Client: The target is the bacterial phosphohistidine phosphatase SixA: MQLYFLRHGEADWPDWKKSDDERPLTKPGKKEMHEVGAFLARLKVRPDLILTSPLPRASQTAEIAAEHLKSKCREDKRLAPGFGPAELEELSRKYSVESLMVVGHEPDFTKTISALTGASLKLSKAGVALVDVDLSSRKGRLLWLFPPKVTKK

The starting minibinder is: MSFLDELEKERKKRFAGKSFNEFLGDPEVRKHVVKLYERYIAESEDPEDLETYENFDSAYKQSYERWKKQ

The two are predicted to dock like this:
């Protein structure tokens, strides 16, 4: 299975006064996500399904990505903070697809990628990692990692 | 030419019609991607670009070594 990990974009608001979970993408965060989406589209990235954390910053990230990649997008509570290998296994059983993009949060994605591949990495906001996963063995190979900076023209 | 333009040119040259995963999973393609990154870093005045490259290269090698032992 081709598994794309997309960390939500920039959502750092000065003087944010509501629940932390309610923070949406900033205007620069949305602009950057459009650049990332266009980059992935030029590379012929076409996930069969995009699943996202229900938190606004993640769901907004996923909707921008889905627009560029022409993929269906759904929320799944398993991608909220606390996501890990067990939740990934449940998602793969529920959504039986060959290529999946998951949109969510750190440190969950870094920890999950490490559990699959043995690799230690940093995944920036709006960053994308691709792992080729054998779900039966719970083993994966990290194929590439692109921070948003390399997606700029 | 941007990094994306060069990467896409290499894909079209060697792997027309293949998925991007199949392209990046090839060891010879990885050698070219690493060279593209090295050139990108050599032309950059931003120290974070070196950290970006080292993060990717280290993680890729760790993943490959574990995968190879299996």
């Amino acid at each position: 299975m081709q598994l794309y990990f997309l960390r939500h974009g920039e959502a750092d608001w000065p003087d944010w006064k509501k629940s932390d979970d309610e923070r949406p993408l900033t205007k620069p965060g949305k602009k950057e996500m459009h650049e990332v989406g266009a980059f992935l589209a030029r590379l012929k990235v076409r996930p069969d399904l995009i699943l996202t954390s229900p938190l606004p910053r993640a769901s907004q990230t996923a909707e921008i990505a889905a627009e560029h990649l022409k993929s269906k997008c759904r929320e799944d509570k398993r991608l909220a903070p606390g996501f890990g290998p067990a939740e990934l296994e449940e998602l793969s059983r529920k959504y039986s697809v060959e290529s999946l993009m998951v949109v969510g949060h750190e440190p969950d994605f870094t920890k999950t990628i490490s559990a699959l591949t043995g690799a230690s990495l940093k995944l920036s906001k709006a960053g994308v990692a691709l792992v080729d996963v054998d779900l039966s063995s719970r083993k994966g190979r990290l194929l590439w990692l692109f921070p948003p900076k390399v997606t700029k023209k | 030419m941007s990094f994306l333009d060069e990467l896409e040119k290499e894909r079209k040259k060697r792997f027309a019609g293949k998925s991007f995963n199949e392209f990046l999973g090839d060891p010879e393609v990885r050698k070219h991607v690493v060279k593209l990154y090295e050139r990108y870093i050599a032309e950059s005045e931003d120290p974070e670009d070196l950290e970006t490259y080292e993060n990717f290269d280290s993680a890729y090698k760790q993943s490959y070594e574990r995968w190879k032992k299996q």

Consultant: Every structure and binding outcome here is a computer prediction, not a measurement.

Client: What do the binder mutations Arg11Ser, Ala59Phe and Arg66Lys do in the first trial?

Consultant: They give a much poorer predicted binder, with no reliable pose. Arg11 only grazed the target, but Ala59 sat against target Leu121, and Arg66 hydrogen-bonded to the target backbone at Ser114 and Ala115. Phenylalanine may crowd the site, or lysine may fail to replace those bonds. The starting design remains the template.

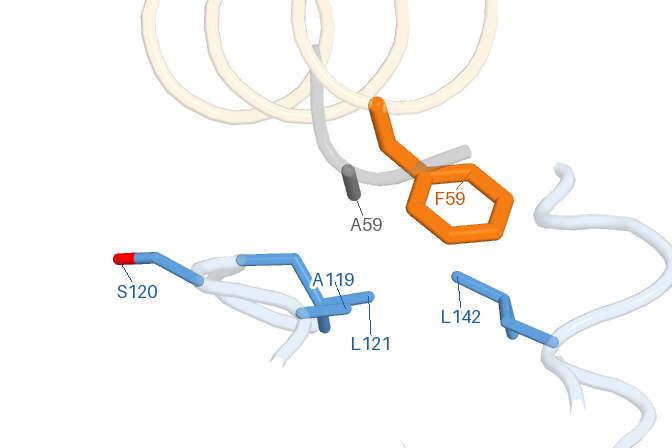
Ala59Phe near target Leu121 and Leu142, with the old side chain gray, the new one orange and target residues blue. Throughout, dashed lines are the polar contacts of just the one model drawn; a bond that most other predictions lack is treated as absent in the text.

Client: What about Glu8Gln, Asn55Tyr and Ser63Tyr?

Consultant: These are predicted to be very damaging, and the binder cannot be placed with confidence. Glu8 loses the charge that paired with target Arg42. Asn55 and Ser63 bonded to the target backbone at Lys122 and Leu142, where tyrosines may be too bulky.

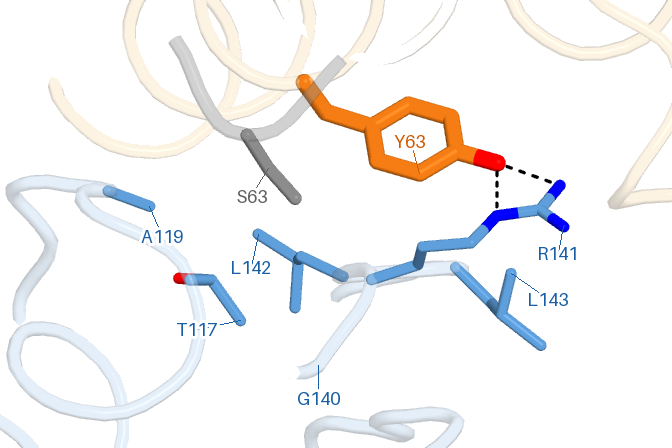
Ser63Tyr beside target Arg141 and Leu142.

Client: And Asn21Arg, Val33Leu and Tyr64Glu?

Consultant: This is a better predicted binder and becomes the template. Arg21 gives up contact with target Leu143 but hydrogen-bonds to target Ser99. Leu33 reaches target Trp144, which the shorter valine did not steadily touch. Glu64 forms a salt bridge with target Arg141, where tyrosine only rested. Any of these could contribute, though binder Arg30 now lies near that same positive charge.

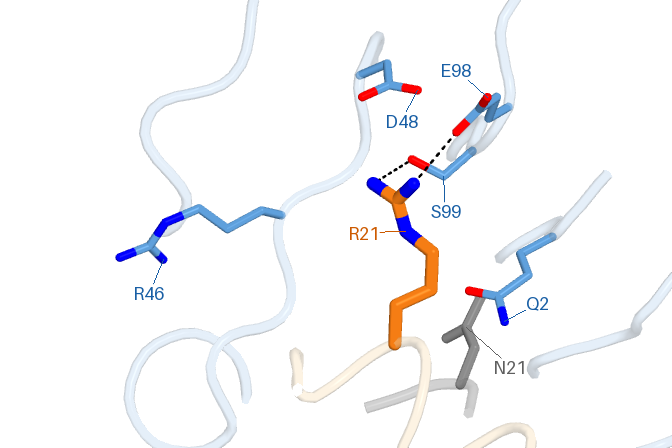
Asn21Arg near target Gln2 and Ser99, with the old binder overlaid on the new pose.

Client: How do Arg30Thr, Ala42Gly and Asn55Gln fare?

Consultant: They are predicted to be strongly advantageous, and all carry forward. Thr30, in the binder's third helix, removes the like-charge pairing with target Arg141 and hydrogen-bonds to the backbone of target Leu143. The longer Gln55 keeps the bond to target Lys122 while reaching target Leu121 and Leu145. Position 42 has no lasting contact either way. This trial alone cannot divide the credit.

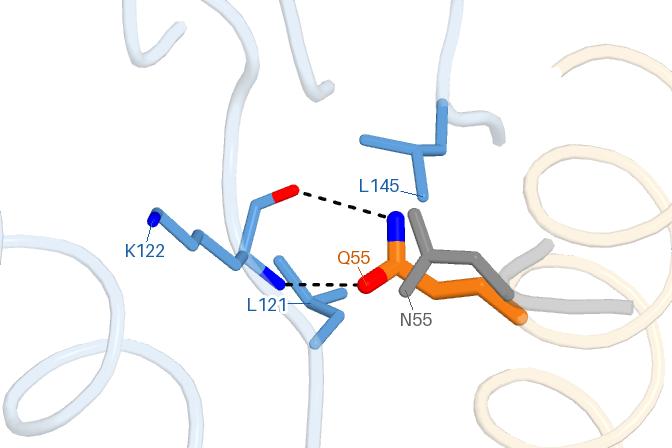
Asn55Gln among target Leu121, Lys122 and Leu145.

Client: What happens with Thr30Asn, Asp49Glu and Gln62Glu?

Consultant: The result is a far poorer predicted binder. Asn30 and Glu62 still bond to the target backbone, but Glu49 loses aspartate's salt bridge to target Lys149. Keeping a charge need not preserve its geometry, though that may be only part of the cost.

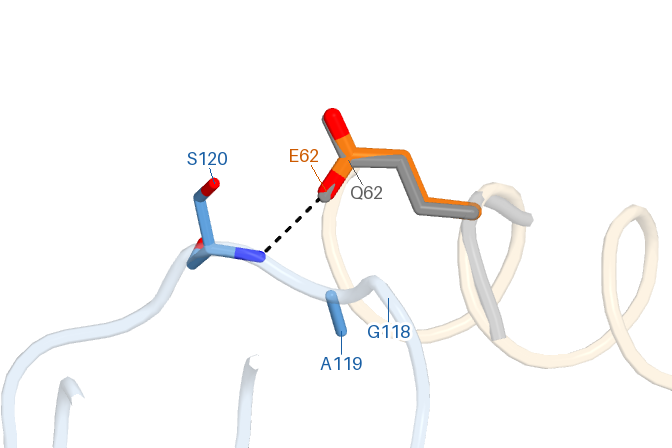
Gln62Glu beside target Ala119 and Ser120.

Client: Suppose we make Phe15Leu, Ile41Leu and Glu64Tyr?

Consultant: That is predicted to be highly damaging. Position 15 stays off the interface, and Leu41 gains contact with target Lys149 and Lys153. Tyr64, however, gives up the salt bridge to target Arg141, and binder Leu24 loses its backbone bond to target Trp144. Those losses plausibly outweigh the gain.

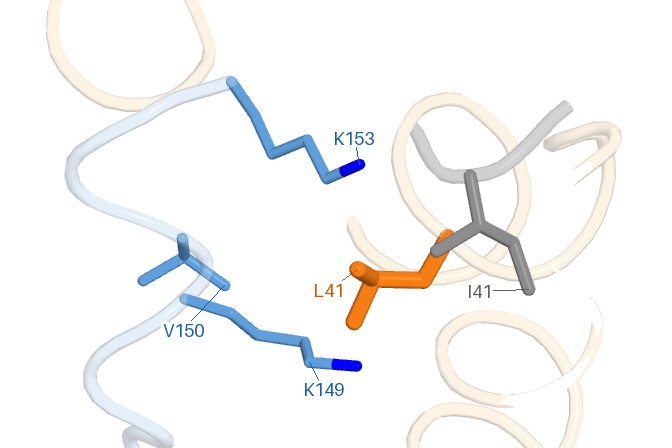
Ile41Leu near target Lys149 and Lys153.

Client: What of Pro27Gln, Asp46Ser and Ser63Thr?

Consultant: They make a much poorer predicted binder. Gln27 loses proline's contact with target Leu143, and neutral Ser46, in a binder loop, cannot keep the salt bridge to target Lys149. Thr63 touches more of the target but drops serine's hydrogen bond to the Leu142 backbone, perhaps because its extra methyl gets in the way.

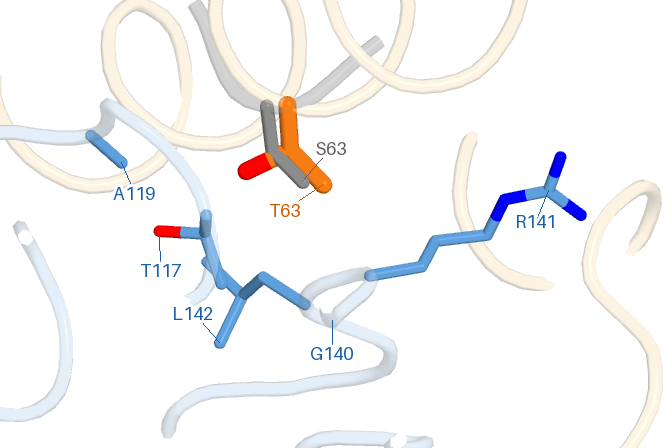
Ser63Thr near target Thr117, Arg141 and Leu142.

Client: And Phe20Met alone?

Consultant: It is predicted to be advantageous and joins the template. Both side chains, in the second helix, lie against target Leu43, so the contacts don't explain the gain. Flexible methionine may fit that hydrophobic surface more comfortably than a rigid ring.

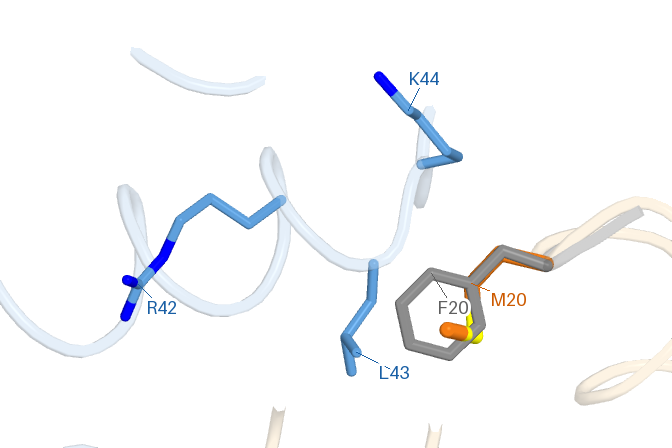
Phe20Met beside target Leu43.

Client: How about Asp49Tyr?

Consultant: This one is a poorer predicted binder. At the start of the fourth helix, tyrosine trades the salt bridge with target Lys149 for a bond to its backbone. Binder Glu48 takes up the charge pairing, but apparently does not make up for aspartate.

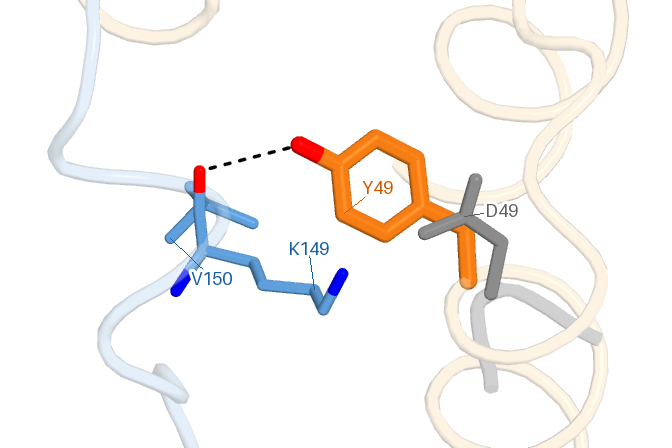
Asp49Tyr near target Lys149 and Val150.

Client: What if Asp49Tyr comes with Met20Phe and Arg39Lys?

Consultant: The combination is predicted to be very damaging. Tyr49 again lacks the salt bridge, and Phe20 undoes the earlier gain despite touching target Lys44 as well as Leu43. Position 39 makes no stable contact. Two individually unfavorable changes probably add up.

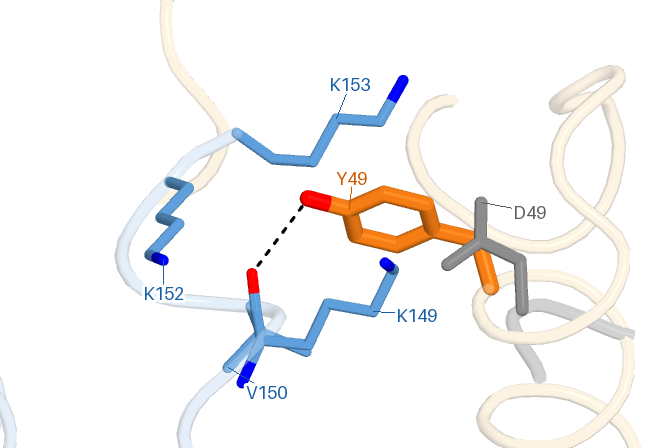
Asp49Tyr near target Lys149 and Lys153.

Client: Where do Pro27Met, Leu33Ile and Thr52Glu lead?

Consultant: To a far poorer predicted binder. Met27 keeps proline's partners, Ile33 adds target Phe146, and Glu52 adds a hydrogen bond to target Ser124. Those contacts don't account for the drop. Elsewhere, binder Leu24 loses its packing against target Trp144, hinting at a disturbed fit.

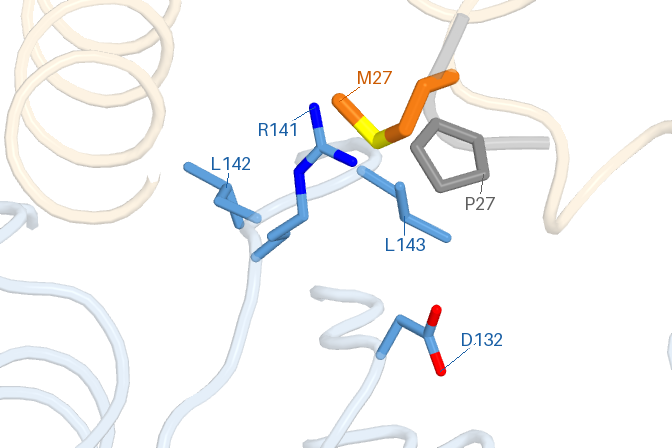
Pro27Met beside target Arg141 and Leu143.

Client: What about Glu6Asp, Asp49Lys and Arg66Asn?

Consultant: These are predicted to be severely damaging. Position 6 stays clear of the target. Lys49 brings a positive charge toward target Lys149 and loses contact, and binder Asp46 loses its bridge too. The shorter Asn66 bonds to the backbone of target Thr117 instead of Ser114 and Ala115. Either site could be responsible.

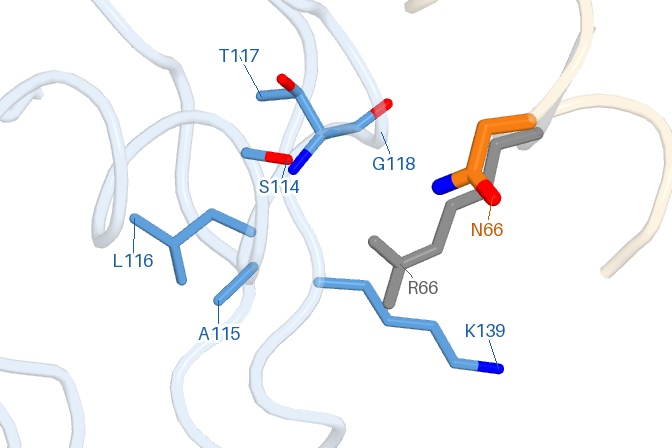
Arg66Asn near target Ser114, Ala115 and Thr117.

Client: And Met20Thr, Leu33Ala and Gln62Met?

Consultant: That design is a much poorer predicted binder. Thr20 leaves target Leu43 for Lys44, and Ala33 still touches target Trp144 but offers less hydrophobic surface. Met62 lacks the amide of glutamine, and the hydrogen bond to the backbone of target Ser120 disappears. All three are plausible costs.

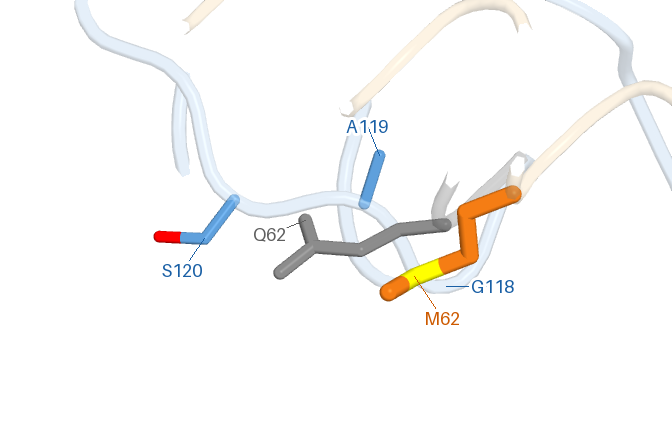
Gln62Met beside target Gly118, Ala119 and Ser120.

Client: How do Ser2Asp, Arg21Glu and Leu24Glu turn out?

Consultant: They are predicted to be strongly damaging. Asp2 gains a salt bridge to target Arg42, and Glu21 meets target Lys44, which arginine only brushed. Glu24 hydrogen-bonds to target Tyr4 and Trp144, but puts a charge where leucine nestled against target Leu43 and Trp144. Stripping water from that charge may cost more than the new bonds repay.

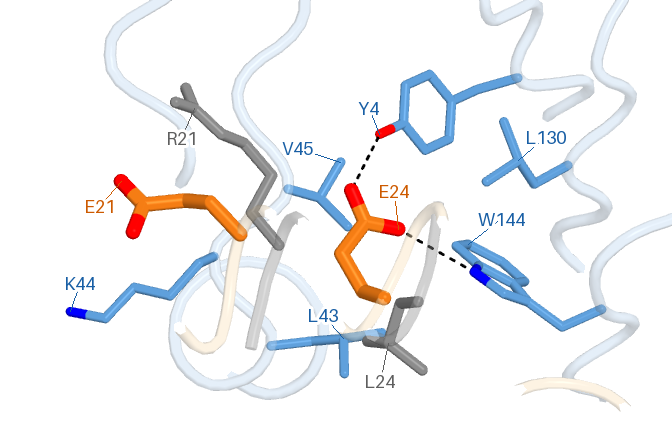
Leu24Glu and Arg21Glu near target Tyr4, Leu43, Lys44 and Trp144.

Client: What comes of Leu33Thr, Asp49Ala and Glu64Tyr?

Consultant: A far poorer predicted binder. The smaller Thr33 loses target Trp144, Ala49 loses target Lys149, and Tyr64 touches target Arg141 without pairing with its charge. A hydrophobic contact and two salt bridges go together, so none can be singled out.

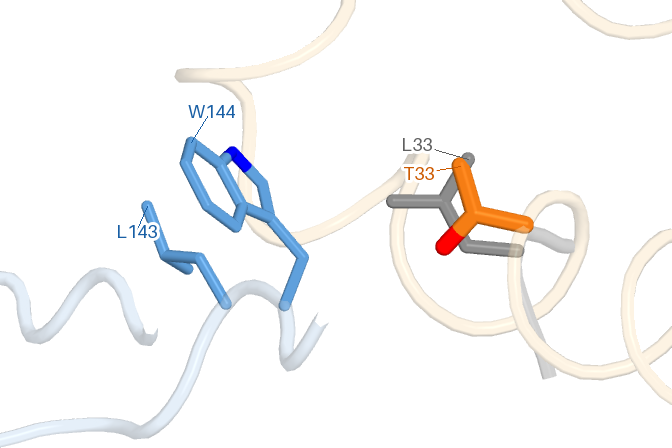
Leu33Thr near target Leu143 and Trp144.

Client: And Thr30Arg by itself?

Consultant: It is predicted to be highly damaging. Threonine's packing and hydrogen bond at target Leu143 vanish, and arginine finds no steady partner. Binder Leu24 also loses its backbone bond to target Trp144. A long, positive side chain seems ill suited to this spot near target Arg141, which suggests Thr30 contributed to the earlier large gain.

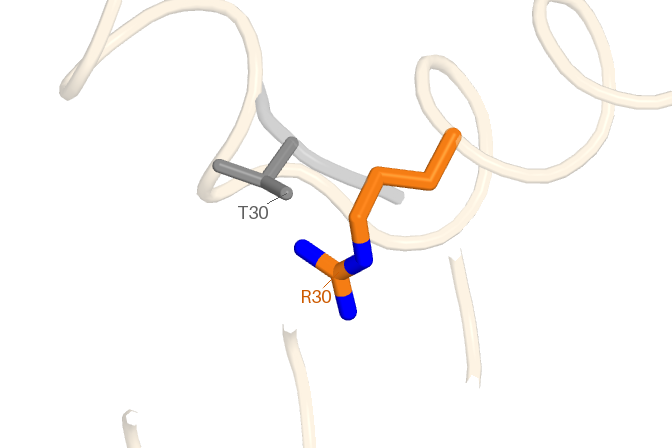
Thr30Arg, with the old binder overlaid on the new pose and no target residue close enough to draw.

Client: What about Arg21Lys, Glu28Ala and Gln70His?

Consultant: These are predicted to be tolerated, with about the same result, so the template stays. Arg21 and Glu28 only skimmed the target; Lys21 does likewise, and Ala28 has no lasting contact. His70 rests on target Lys139 as glutamine did.

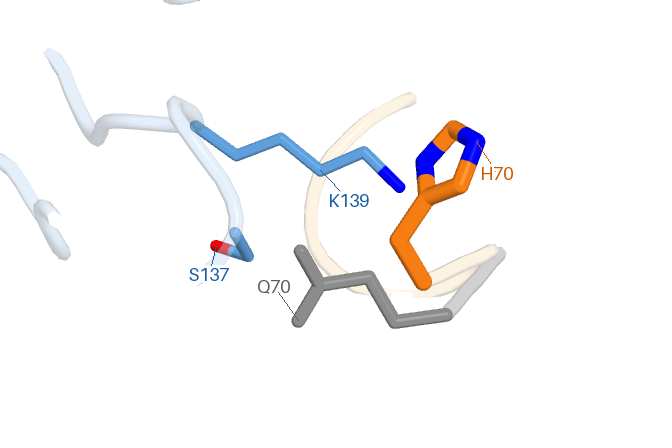
Gln70His near target Ser137 and Lys139.

Client: Which design is best overall?

Consultant: The one carrying Phe20Met, Asn21Arg, Arg30Thr, Val33Leu, Ala42Gly, Asn55Gln and Tyr64Glu. It is a far better predicted binder than the start, with a confidently modelled interface. Its sequence is: MSFLDELEKERKKRFAGKSMREFLGDPEVTKHLVKLYERYIGESEDPEDLETYEQFDSAYKQSEERWKKQ

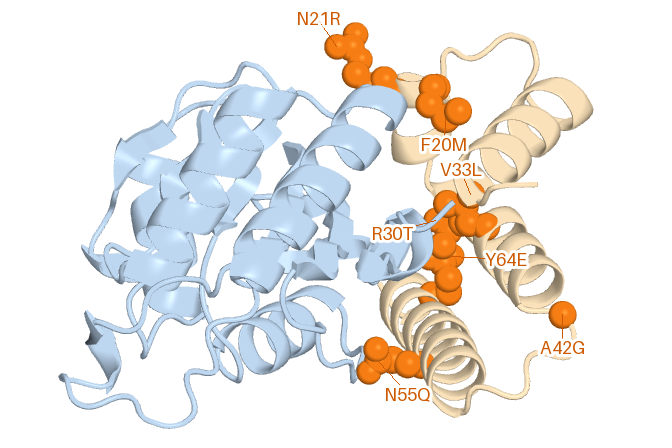
The final complex, with the target pale blue, the binder pale orange and side chains that differ from the start as orange spheres.

Client: So what does SixA want from a binder?

Consultant: The predictions favor hydrophobic cover for target Leu43 and the strand around Trp144, supplied by binder Met20, Leu24, Leu33 and Phe56. They favor acidic partners for the target's positive residues: Asp46 and Asp49 for Lys149, and Glu64 for Arg141. They also favor hydrogen bonds to exposed target backbone, from compact Thr30 and Ser63 and the longer Gln55, Gln62 and Arg66.

Single mutations support Met20 over phenylalanine, Thr30 over arginine and Asp49 over tyrosine; the rest is inferred from contacts and grouped changes. On that evidence, avoid positive charge at binder positions 30 and 49, charge at 24, shrinking 20 or 33, and bulky rings at 55, 59 and 63. Peripheral positions 21, 28 and 70 appear more forgiving.